Editing a nanobody against a mycobacterial HypC/HybG/HupF chaperone

The target, a HypC/HybG/HupF family hydrogenase formation chaperone from Mycobacterium sp.: MCLGIPGQVVRMLDGYNDQVALVDVVGEHRKVNVGMLPEETFAPGDWVIIHMGFVVEKTDKAGAEEAMAGLKLMGSGGGEPEGIN

The starting nanobody, numbered sequentially along its chain: QVQLVESGGGLVQAGGSLRLSCAASGNLSGGQIVGWYRQTPGSQRELVATIEYTKNTNAGNTNYVDSVKGRFTISGDNAKNTVYLQMSSLKPEDTAVYYCNLMDVNDEDDYVPTYWGQGTQVTVSS

Predicted complex (target, then binder):
């Protein structure tokens, strides 16, 4: 099951000790934790992969487009994952 | 509910200039970020520039993606509830539909209320 969602960094948010960014997640803006990647920097326009409210990977536009294509193939708009059994 | 209306798009030769406008139906206030995005067919919408308003100032911090730094300027006119994107030294690669949006970052929730305009086409010919 694919759990990574592409997003684009808008800016780092003040008051979170550089651990929270405002991210455009497929047209929906969210505050996302970047603390799992403490040695990375995040600038406006950077592309990221998000899992369960955390950035897990810094990527580029092509990587973000691949992630989006994978989500669309899975019916990301509300399709349920195929259940086991 | 906030409505945003973009204007100022059109056809322009490479090296030329164009100014986009984004008019908001409500007052722009502190804790809001207005952004310009652009999109080409088959690609995800991508950020271009942002301007952040604070309650105590007329203009806030601006940010730009690397590909437009030095060529594009985002600014605001609070009296008109309008944000502008001044584009200079335009290249064919800047051809896209440009969208403005409003992000309301005042809430304590992880969800950020966001409003999008309808888009305006910019075409840069060589």
């Amino acid at each position: 099951m694919c759990l990574g969602i592409p997003g684009q960094v808008v800016r780092m948010l003040d008051g979170y000790n550089d651990q929270v960014a405002l991210v455009d997640v497929v047209g929906e803006h969210r505050k996302v934790n970047v603390g799992m990647l403490p040695e990375e920097t995040f600038a406006p326009g950077d592309w990221v992969i998000i899992h369960m409210g955390f950035v897990v990977e810094k990527t580029d536009k092509a990587g973000a487009e691949e992630a989006m294509a994978g989500l669309k193939l899975m019916g990301s708009g509300g399709g349920e994952p195929e259940g086991i059994n | 509910q906030v409505q945003l209306v973009e204007s100022g798009g059109g056809l322009v030769q490479a090296g030329g200039s164009l100014r986009l406008s984004c008019a908001a139906s409500g007052n722009l206030s502190g804790g809001q970020i207005v952004g310009w995005y652009r999109q080409t067919p088959g690609s995800q919408r991508e950020l271009v520039a942002t301007i952040e308003y604070t309650k105590n100032t007329n203009a806030g911090n601006t940010n730009y993606v690397d590909s437009v730094k030095g060529r594009f300027t985002i600014s605001g006119d609070n009296a008109k509830n309008t944000v502008y994107l001044q584009m200079s030294s335009l290249k064919p690669e800047d051809t896209a539909v440009y969208y403005c949006n409003l992000m309301d970052v005042n809430d304590e929730d992880d969800y950020v209320p966001t409003y999008w305009g309808q888009g305006t086409q910019v075409t840069v010919s060589s």

All structures and binding outcomes here are computed predictions, and none was measured in an assay.

Step 1. The first edit was p.Glu52Gln, in CDR2, and all told the variant was predicted to bind far more weakly. The binder's Glu52 had formed a salt bridge with Arg11, on a target strand, whereas the variant could not be placed reliably. Glutamine has nearly the same shape without the charge, which suggests that the charge was what mattered.

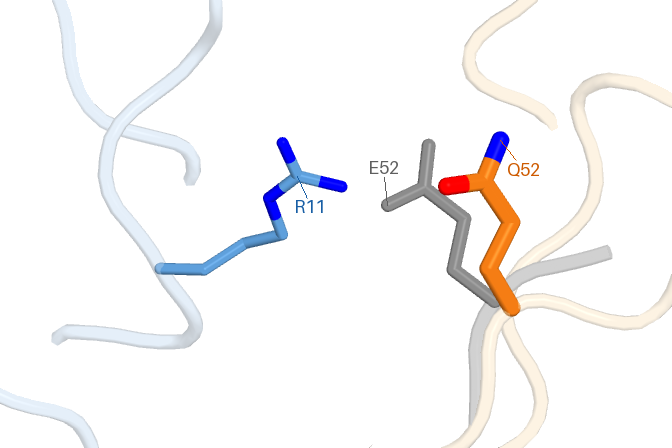
The p.Glu52Gln variant laid onto the earlier pose by target Arg11, with the old side chain gray, the new one orange and target residues blue. The close-ups each come from a single predicted structure, whose polar contacts are dashed; the text goes by what most predictions agree on, which may be fewer bonds.

Step 2. For p.Asp107Trp, in CDR3, predicted binding deteriorated. Both residues made a hydrogen bond to target Lys31 through the backbone, so the large ring added no contact of its own. Elsewhere, the binder's Leu47 gained contact with target Val10, but its Trp116 lost a hydrogen bond to the backbone of target Gly27. The extra bulk may have shifted the fit.

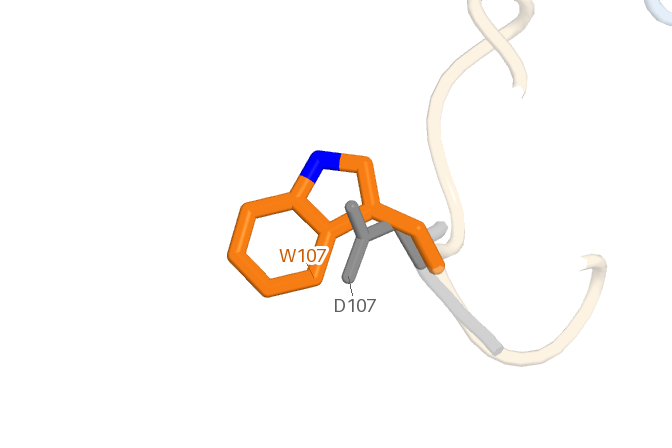
Close-up of p.Asp107Trp, with no target residue near enough to be drawn.

Step 3. With p.Thr114Tyr, also in CDR3, computed affinity for the target fell sharply. The binder's Thr114 had rested against target His29 and hydrogen-bonded to it, and the variant gave no dependable model of the complex. Tyrosine also has a hydroxyl, but carries it at the far end of a ring, probably too far out to serve the same purpose.

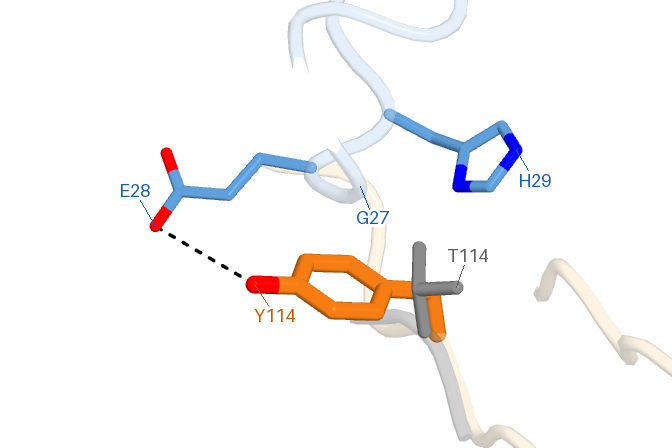
Close-up of p.Thr114Tyr with target Gly27, Glu28 and His29.

Step 4. Under p.Val105Phe, in CDR3, the modelled interface became weaker. The binder's valine had only grazed target Leu13, Leu22 and Lys31, while phenylalanine lay against Leu13 and Lys31. However, the binder's Ile33 lost contact with target Arg11, Met103 lost target Val10, and Asp110 lost its backbone hydrogen bond with target Lys31. The rigid ring seems to have made room at its neighbours' expense.

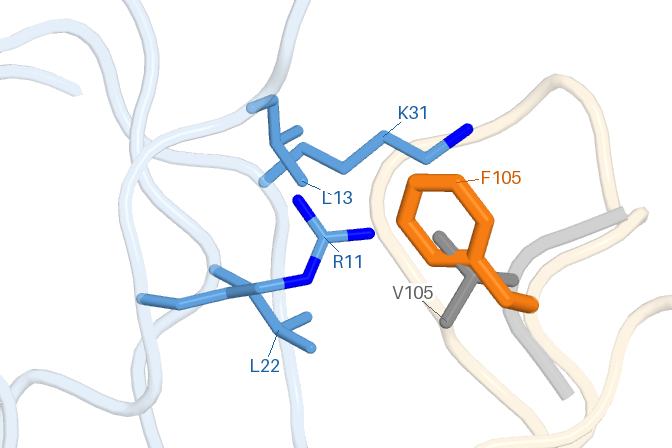
Close-up of p.Val105Phe with target Arg11, Leu13, Leu22 and Lys31.

Step 5. The p.Ile33Val variant, edited in CDR1, was predicted to bind more weakly overall. The binder's Ile33 had leaned on target Arg11, and with valine the binding position was uncertain. Arginine has a hydrocarbon stem that suits a nonpolar neighbour, and valine, a carbon smaller than isoleucine, may have been too short to cover it.

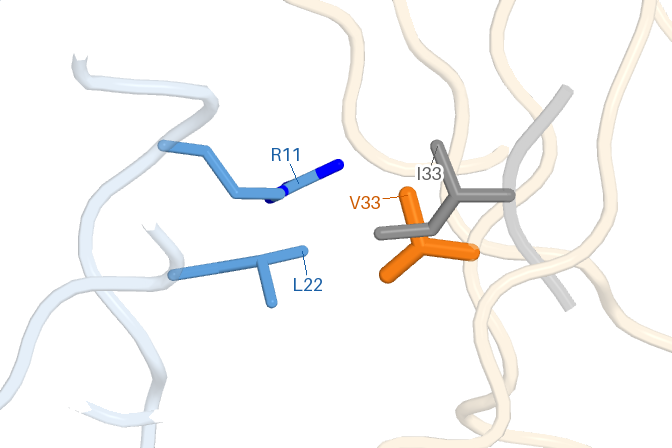
Close-up of p.Ile33Val with target Arg11 and Leu22.

Step 6. For p.Val112Glu, in CDR3, binding was expected to deteriorate. The binder's Val112 had nestled among target Leu22, His29, Arg30 and Lys31, its backbone hydrogen-bonded to that of His29. The glutamate variant had no trustworthy placement. An acid might look attractive near arginine and lysine, but the likelier reading is that this enclosed spot needed a compact nonpolar group.

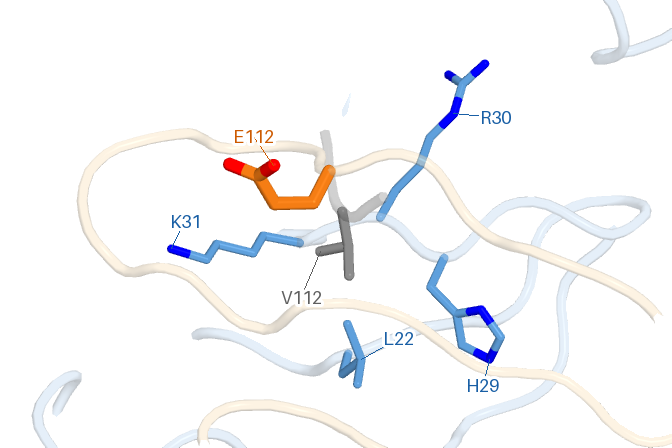
Close-up of p.Val112Glu with target Leu22, His29, Arg30 and Lys31.

Step 7. The CDR3 pair p.Asp109Asn/p.Thr114Phe greatly decreased predicted affinity. The binder's Asp109 had only brushed target Lys31, while Thr114 had been hydrogen-bonded to target His29, and the variant did not settle into a reliable pose. The edits cannot be separated, although a ring replacing Thr114 echoed step 3. The running best was still the starting design.

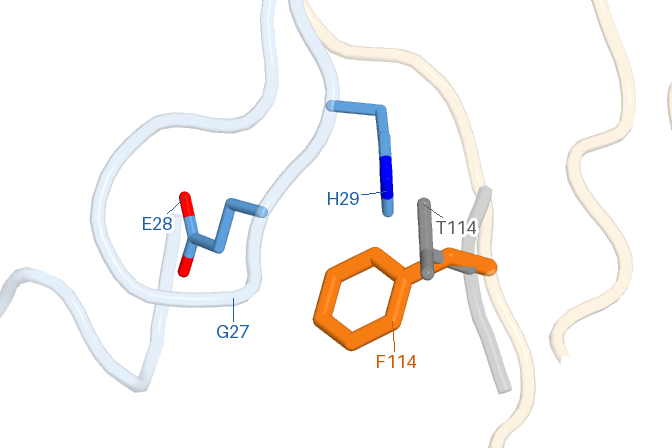
Close-up of p.Thr114Phe with target Gly27, Glu28 and His29.

Step 8. Under p.Thr114Ser, the modelled interface became much stronger, and this variant became the running best. The binder's serine touched target His29 and hydrogen-bonded to it just as threonine had, so the contacts do not explain the gain. One inference, consistent with the aromatic variants, is that space was tight and dropping a methyl group eased the fit while keeping the hydroxyl.

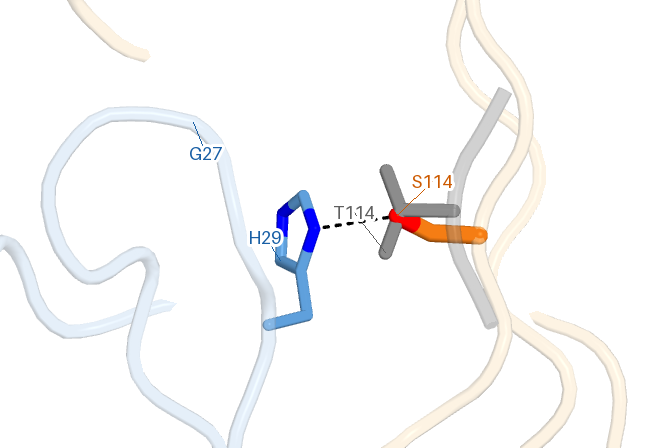
Close-up of p.Thr114Ser with target Gly27 and His29.

Step 9. Adding p.Val105Leu gave a variant that, all told, was predicted to bind more strongly, and it took over as the running best. The binder's valine had been at the edge of contact with target Leu22 and Lys31, whereas leucine sat properly against Leu22. It probably supplied enough nonpolar reach to close the gap without the disturbance seen with phenylalanine.

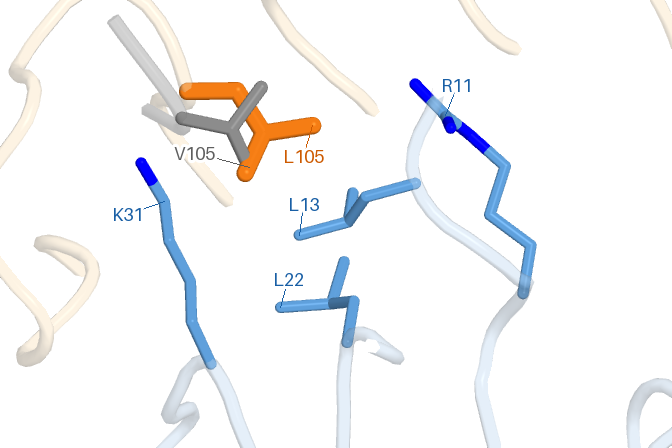
Close-up of p.Val105Leu with target Arg11, Leu13, Leu22 and Lys31.

Step 10. For p.Val112Arg, computed binding deteriorated badly. Of valine's partners on the target, arginine retained only His29, without the backbone hydrogen bond, and it brought a positive charge close to target Lys31. The binder's Met103 and Leu105 also lost target Val10 and Leu22, respectively, and its Gln44 lost a hydrogen bond to the backbone of target Ala64. Repulsion may have contributed, but since glutamate also fared poorly, length and charge of either sign look unwelcome.

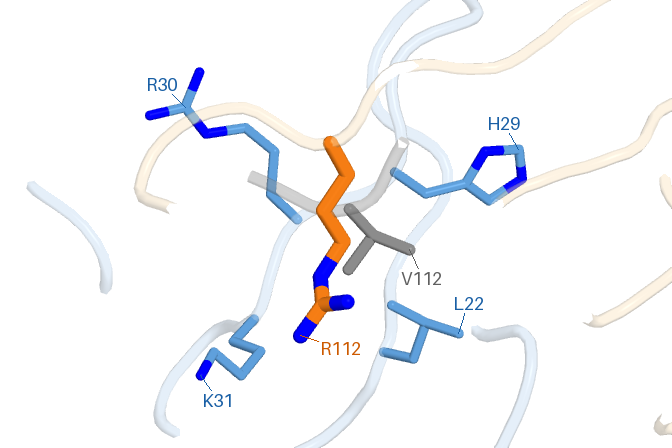
Close-up of p.Val112Arg with target Leu22, His29, Arg30 and Lys31.

Step 11. With p.Met103Leu, in CDR3, predicted affinity was roughly maintained. The binder's methionine had contacted target Val10 and His29, while leucine contacted Leu22 and His29. Exchanging one nonpolar partner for another was apparently an even trade, and the running best kept Met103.

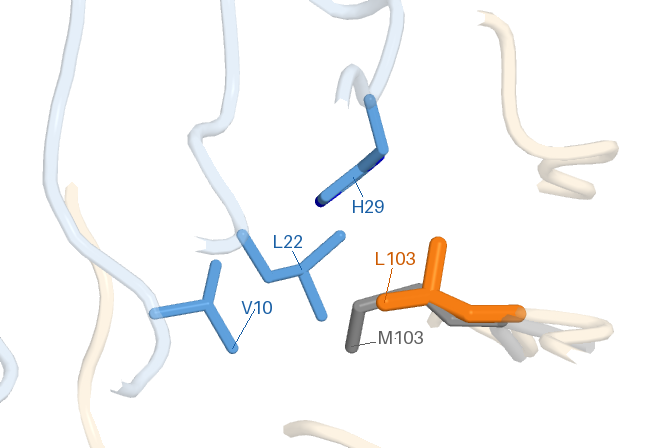
Close-up of p.Met103Leu with target Val10, Leu22 and His29.

Step 12. Under p.Asp107Thr/p.Tyr111Leu, both in CDR3, the predicted interface became stronger, and the pair was carried into the running best. The binder's Thr107 kept the hydrogen bond from its backbone to target Lys31. Tyr111 had by then only skimmed target Glu28, His29 and Arg30, whereas Leu111 lay against Glu28 and Arg30, plausibly along their hydrocarbon stems. The binder's Ile33 also regained contact with target Arg11, which had lapsed. Neither edit can be credited alone.

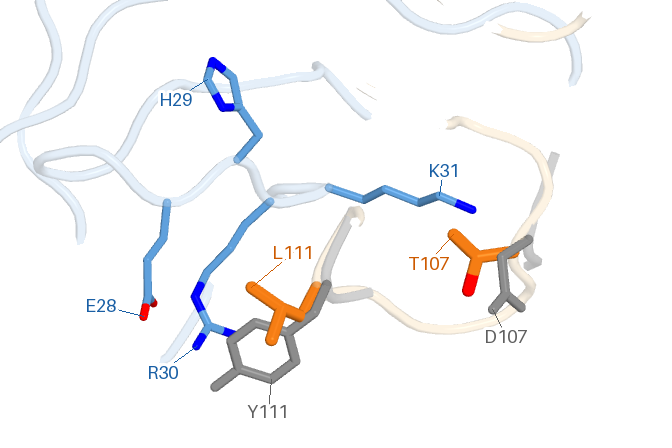
Close-up of p.Asp107Thr/p.Tyr111Leu with target Glu28, His29, Arg30 and Lys31.

Step 13. All told, the p.Leu105Tyr variant was predicted to bind more weakly. Tyrosine kept leucine's contact with target Leu22 and added a hydrogen bond to target Arg11, while the binder's Val112 picked up contact with target Arg30. Those gains do not account for the decline. Taken with phenylalanine, the result suggests that an aromatic ring fitted here less comfortably than leucine.

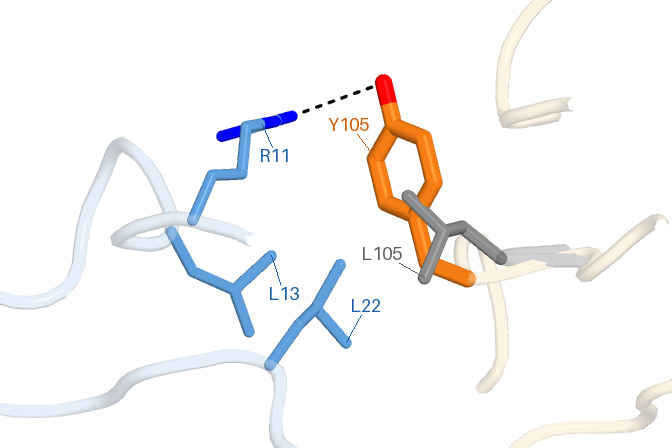
Close-up of p.Leu105Tyr with target Arg11, Leu13 and Leu22.

Step 14. For p.Glu52Arg/p.Val112Tyr, predicted binding deteriorated severely, and no credible complex emerged. The first edit replaced the binder's salt-bridge partner for target Arg11 with a like charge. The second put a large ring where valine had fitted among target Leu22, His29 and Lys31. Either could have been responsible, and this step could not apportion the loss.

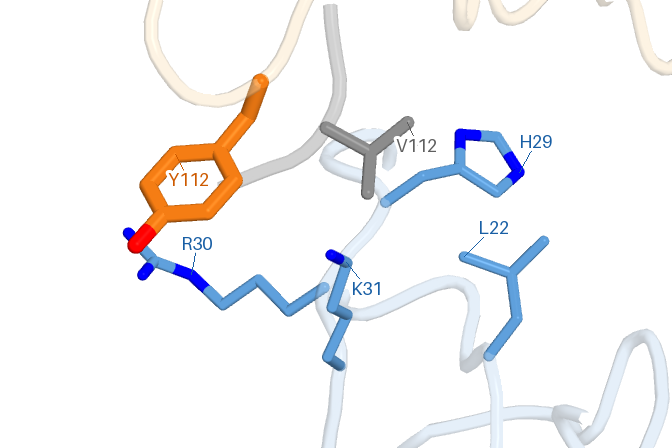
The p.Val112Tyr edit, with the variant laid onto the earlier pose, beside target Leu22, His29, Arg30 and Lys31.

Step 15. The p.Leu111Gln/p.Ser114Tyr variant's computed affinity decreased steeply. The binder's Gln111 made only glancing contact where leucine had lain against target Glu28 and Arg30. Tyr114 spread across target Gly27, Glu28 and His29 but lacked serine's hydrogen bond to His29. Step 3 makes tyrosine the likelier cause, though glutamine may have contributed.

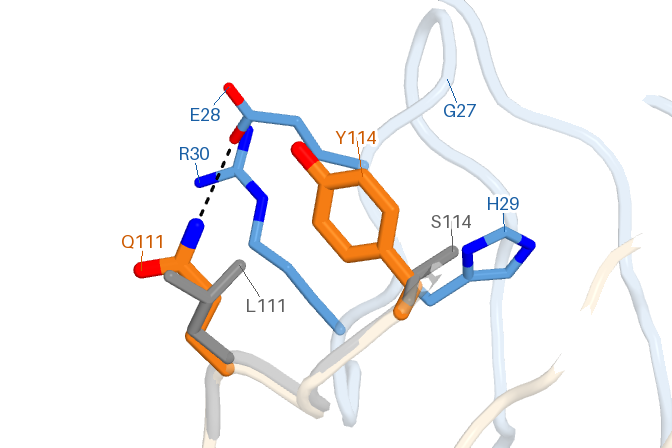
Close-up of p.Leu111Gln/p.Ser114Tyr with target Gly27, Glu28, His29 and Arg30.

Step 16. Under p.Leu111Met, the modelled interface was neither clearly stronger nor weaker, and leucine stayed in the running best. Methionine only brushed target Glu28, His29 and Arg30, giving up leucine's closer fit at no evident cost. That suggests the close contact at binder position 111 was not essential, and cautions against using it to explain step 12.

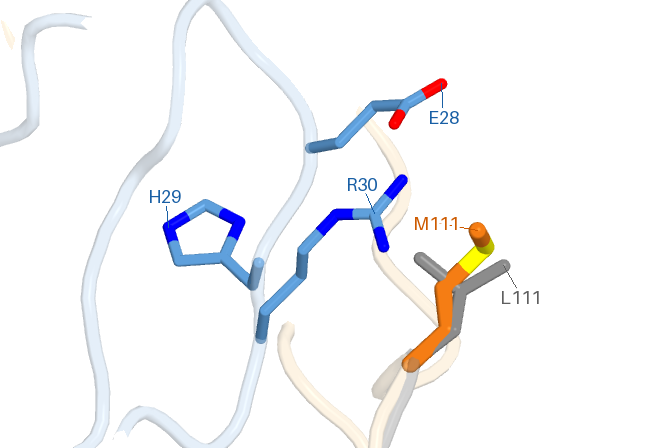
Close-up of p.Leu111Met with target Glu28, His29 and Arg30.

Step 17. The p.Glu108Val variant, edited in CDR3, was predicted to bind about as well as the running best and was not carried forward. Both glutamate and valine were only marginally in touch with target Lys31. This acid on the binder presumably contributed little, despite the opposite charge nearby.

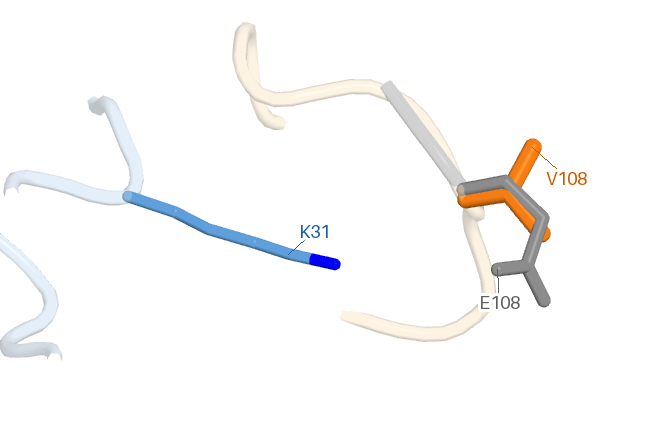
Close-up of p.Glu108Val with target Lys31.

Step 18. For p.Glu52Arg on its own, binding was predicted to deteriorate drastically. The binder lost the acid that had paired with target Arg11, and the variant could not be positioned with confidence. This edit was therefore enough to cause a loss like that in step 14, leaving the effect of Tyr112 unknown. With step 1, it points to a need for negative charge here.

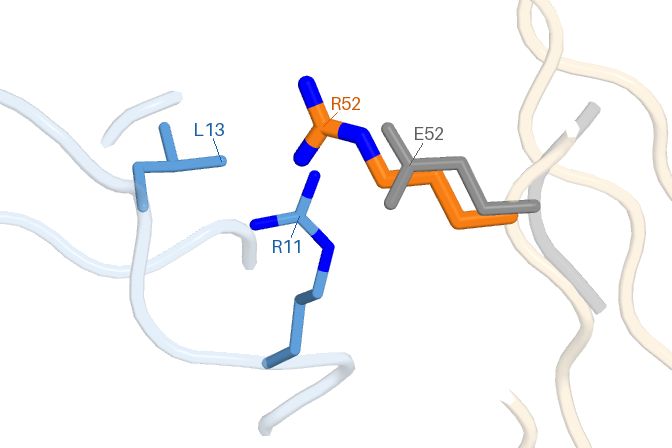
The p.Glu52Arg variant laid onto the earlier pose, beside target Arg11 and Leu13.

The best design overall came from step 12 and carried p.Val105Leu/p.Asp107Thr/p.Tyr111Leu/p.Thr114Ser, all in CDR3. It was predicted to bind far more strongly than the starting design, with a confidently modelled interface.

Its sequence: QVQLVESGGGLVQAGGSLRLSCAASGNLSGGQIVGWYRQTPGSQRELVATIEYTKNTNAGNTNYVDSVKGRFTISGDNAKNTVYLQMSSLKPEDTAVYYCNLMDLNTEDDLVPSYWGQGTQVTVSS

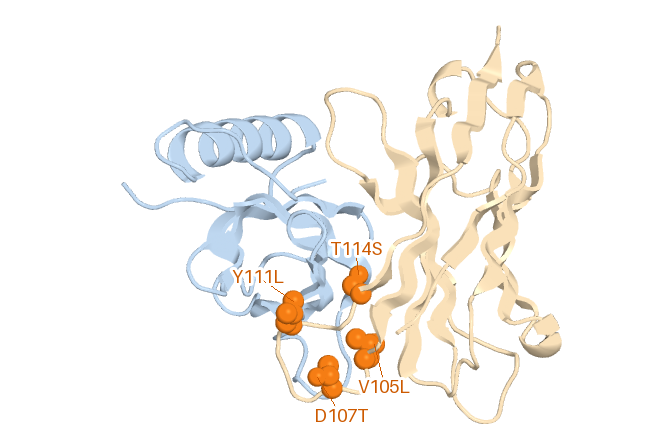
The whole final complex, with the target pale blue, the binder pale orange and the side chains that differ from the start as orange spheres.

For this target, the predictions favor a CDR3 that fits closely along the strand from Glu28 to Lys31, with backbone hydrogen bonds from binder Val112 to target His29 and from binder Thr107 and Asp110 to target Lys31. The preferred binder side chains were modest in size: serine at 114 for target His29, valine at 112, and leucine at 105 for target Leu22. Methionine and leucine served about equally at 103 and 111, and position 108 tolerated losing its charge. Target Arg11 was best met by the binder's acidic Glu52 and nonpolar Ile33.

The binder's framework also carried part of the modelled interface, though no edit tested it. Its Tyr37 met target Asp24 and His29, Trp116 met target Gly27 and His29, and Leu47 and Asn63 met target Pro44. Binder Gln44 and Glu46 lay against target Trp47 and reached the target's helix, where Glu46 formed a salt bridge with Lys61.

The predictions argue against removing or reversing the charge at binder position 52, shortening Ile33, placing a long charged residue at 112, or putting aromatic rings at 105, 107 or 114. They favor small adjustments that preserve the existing salt bridges and backbone pairing over added bulk, even when that bulk makes new contacts.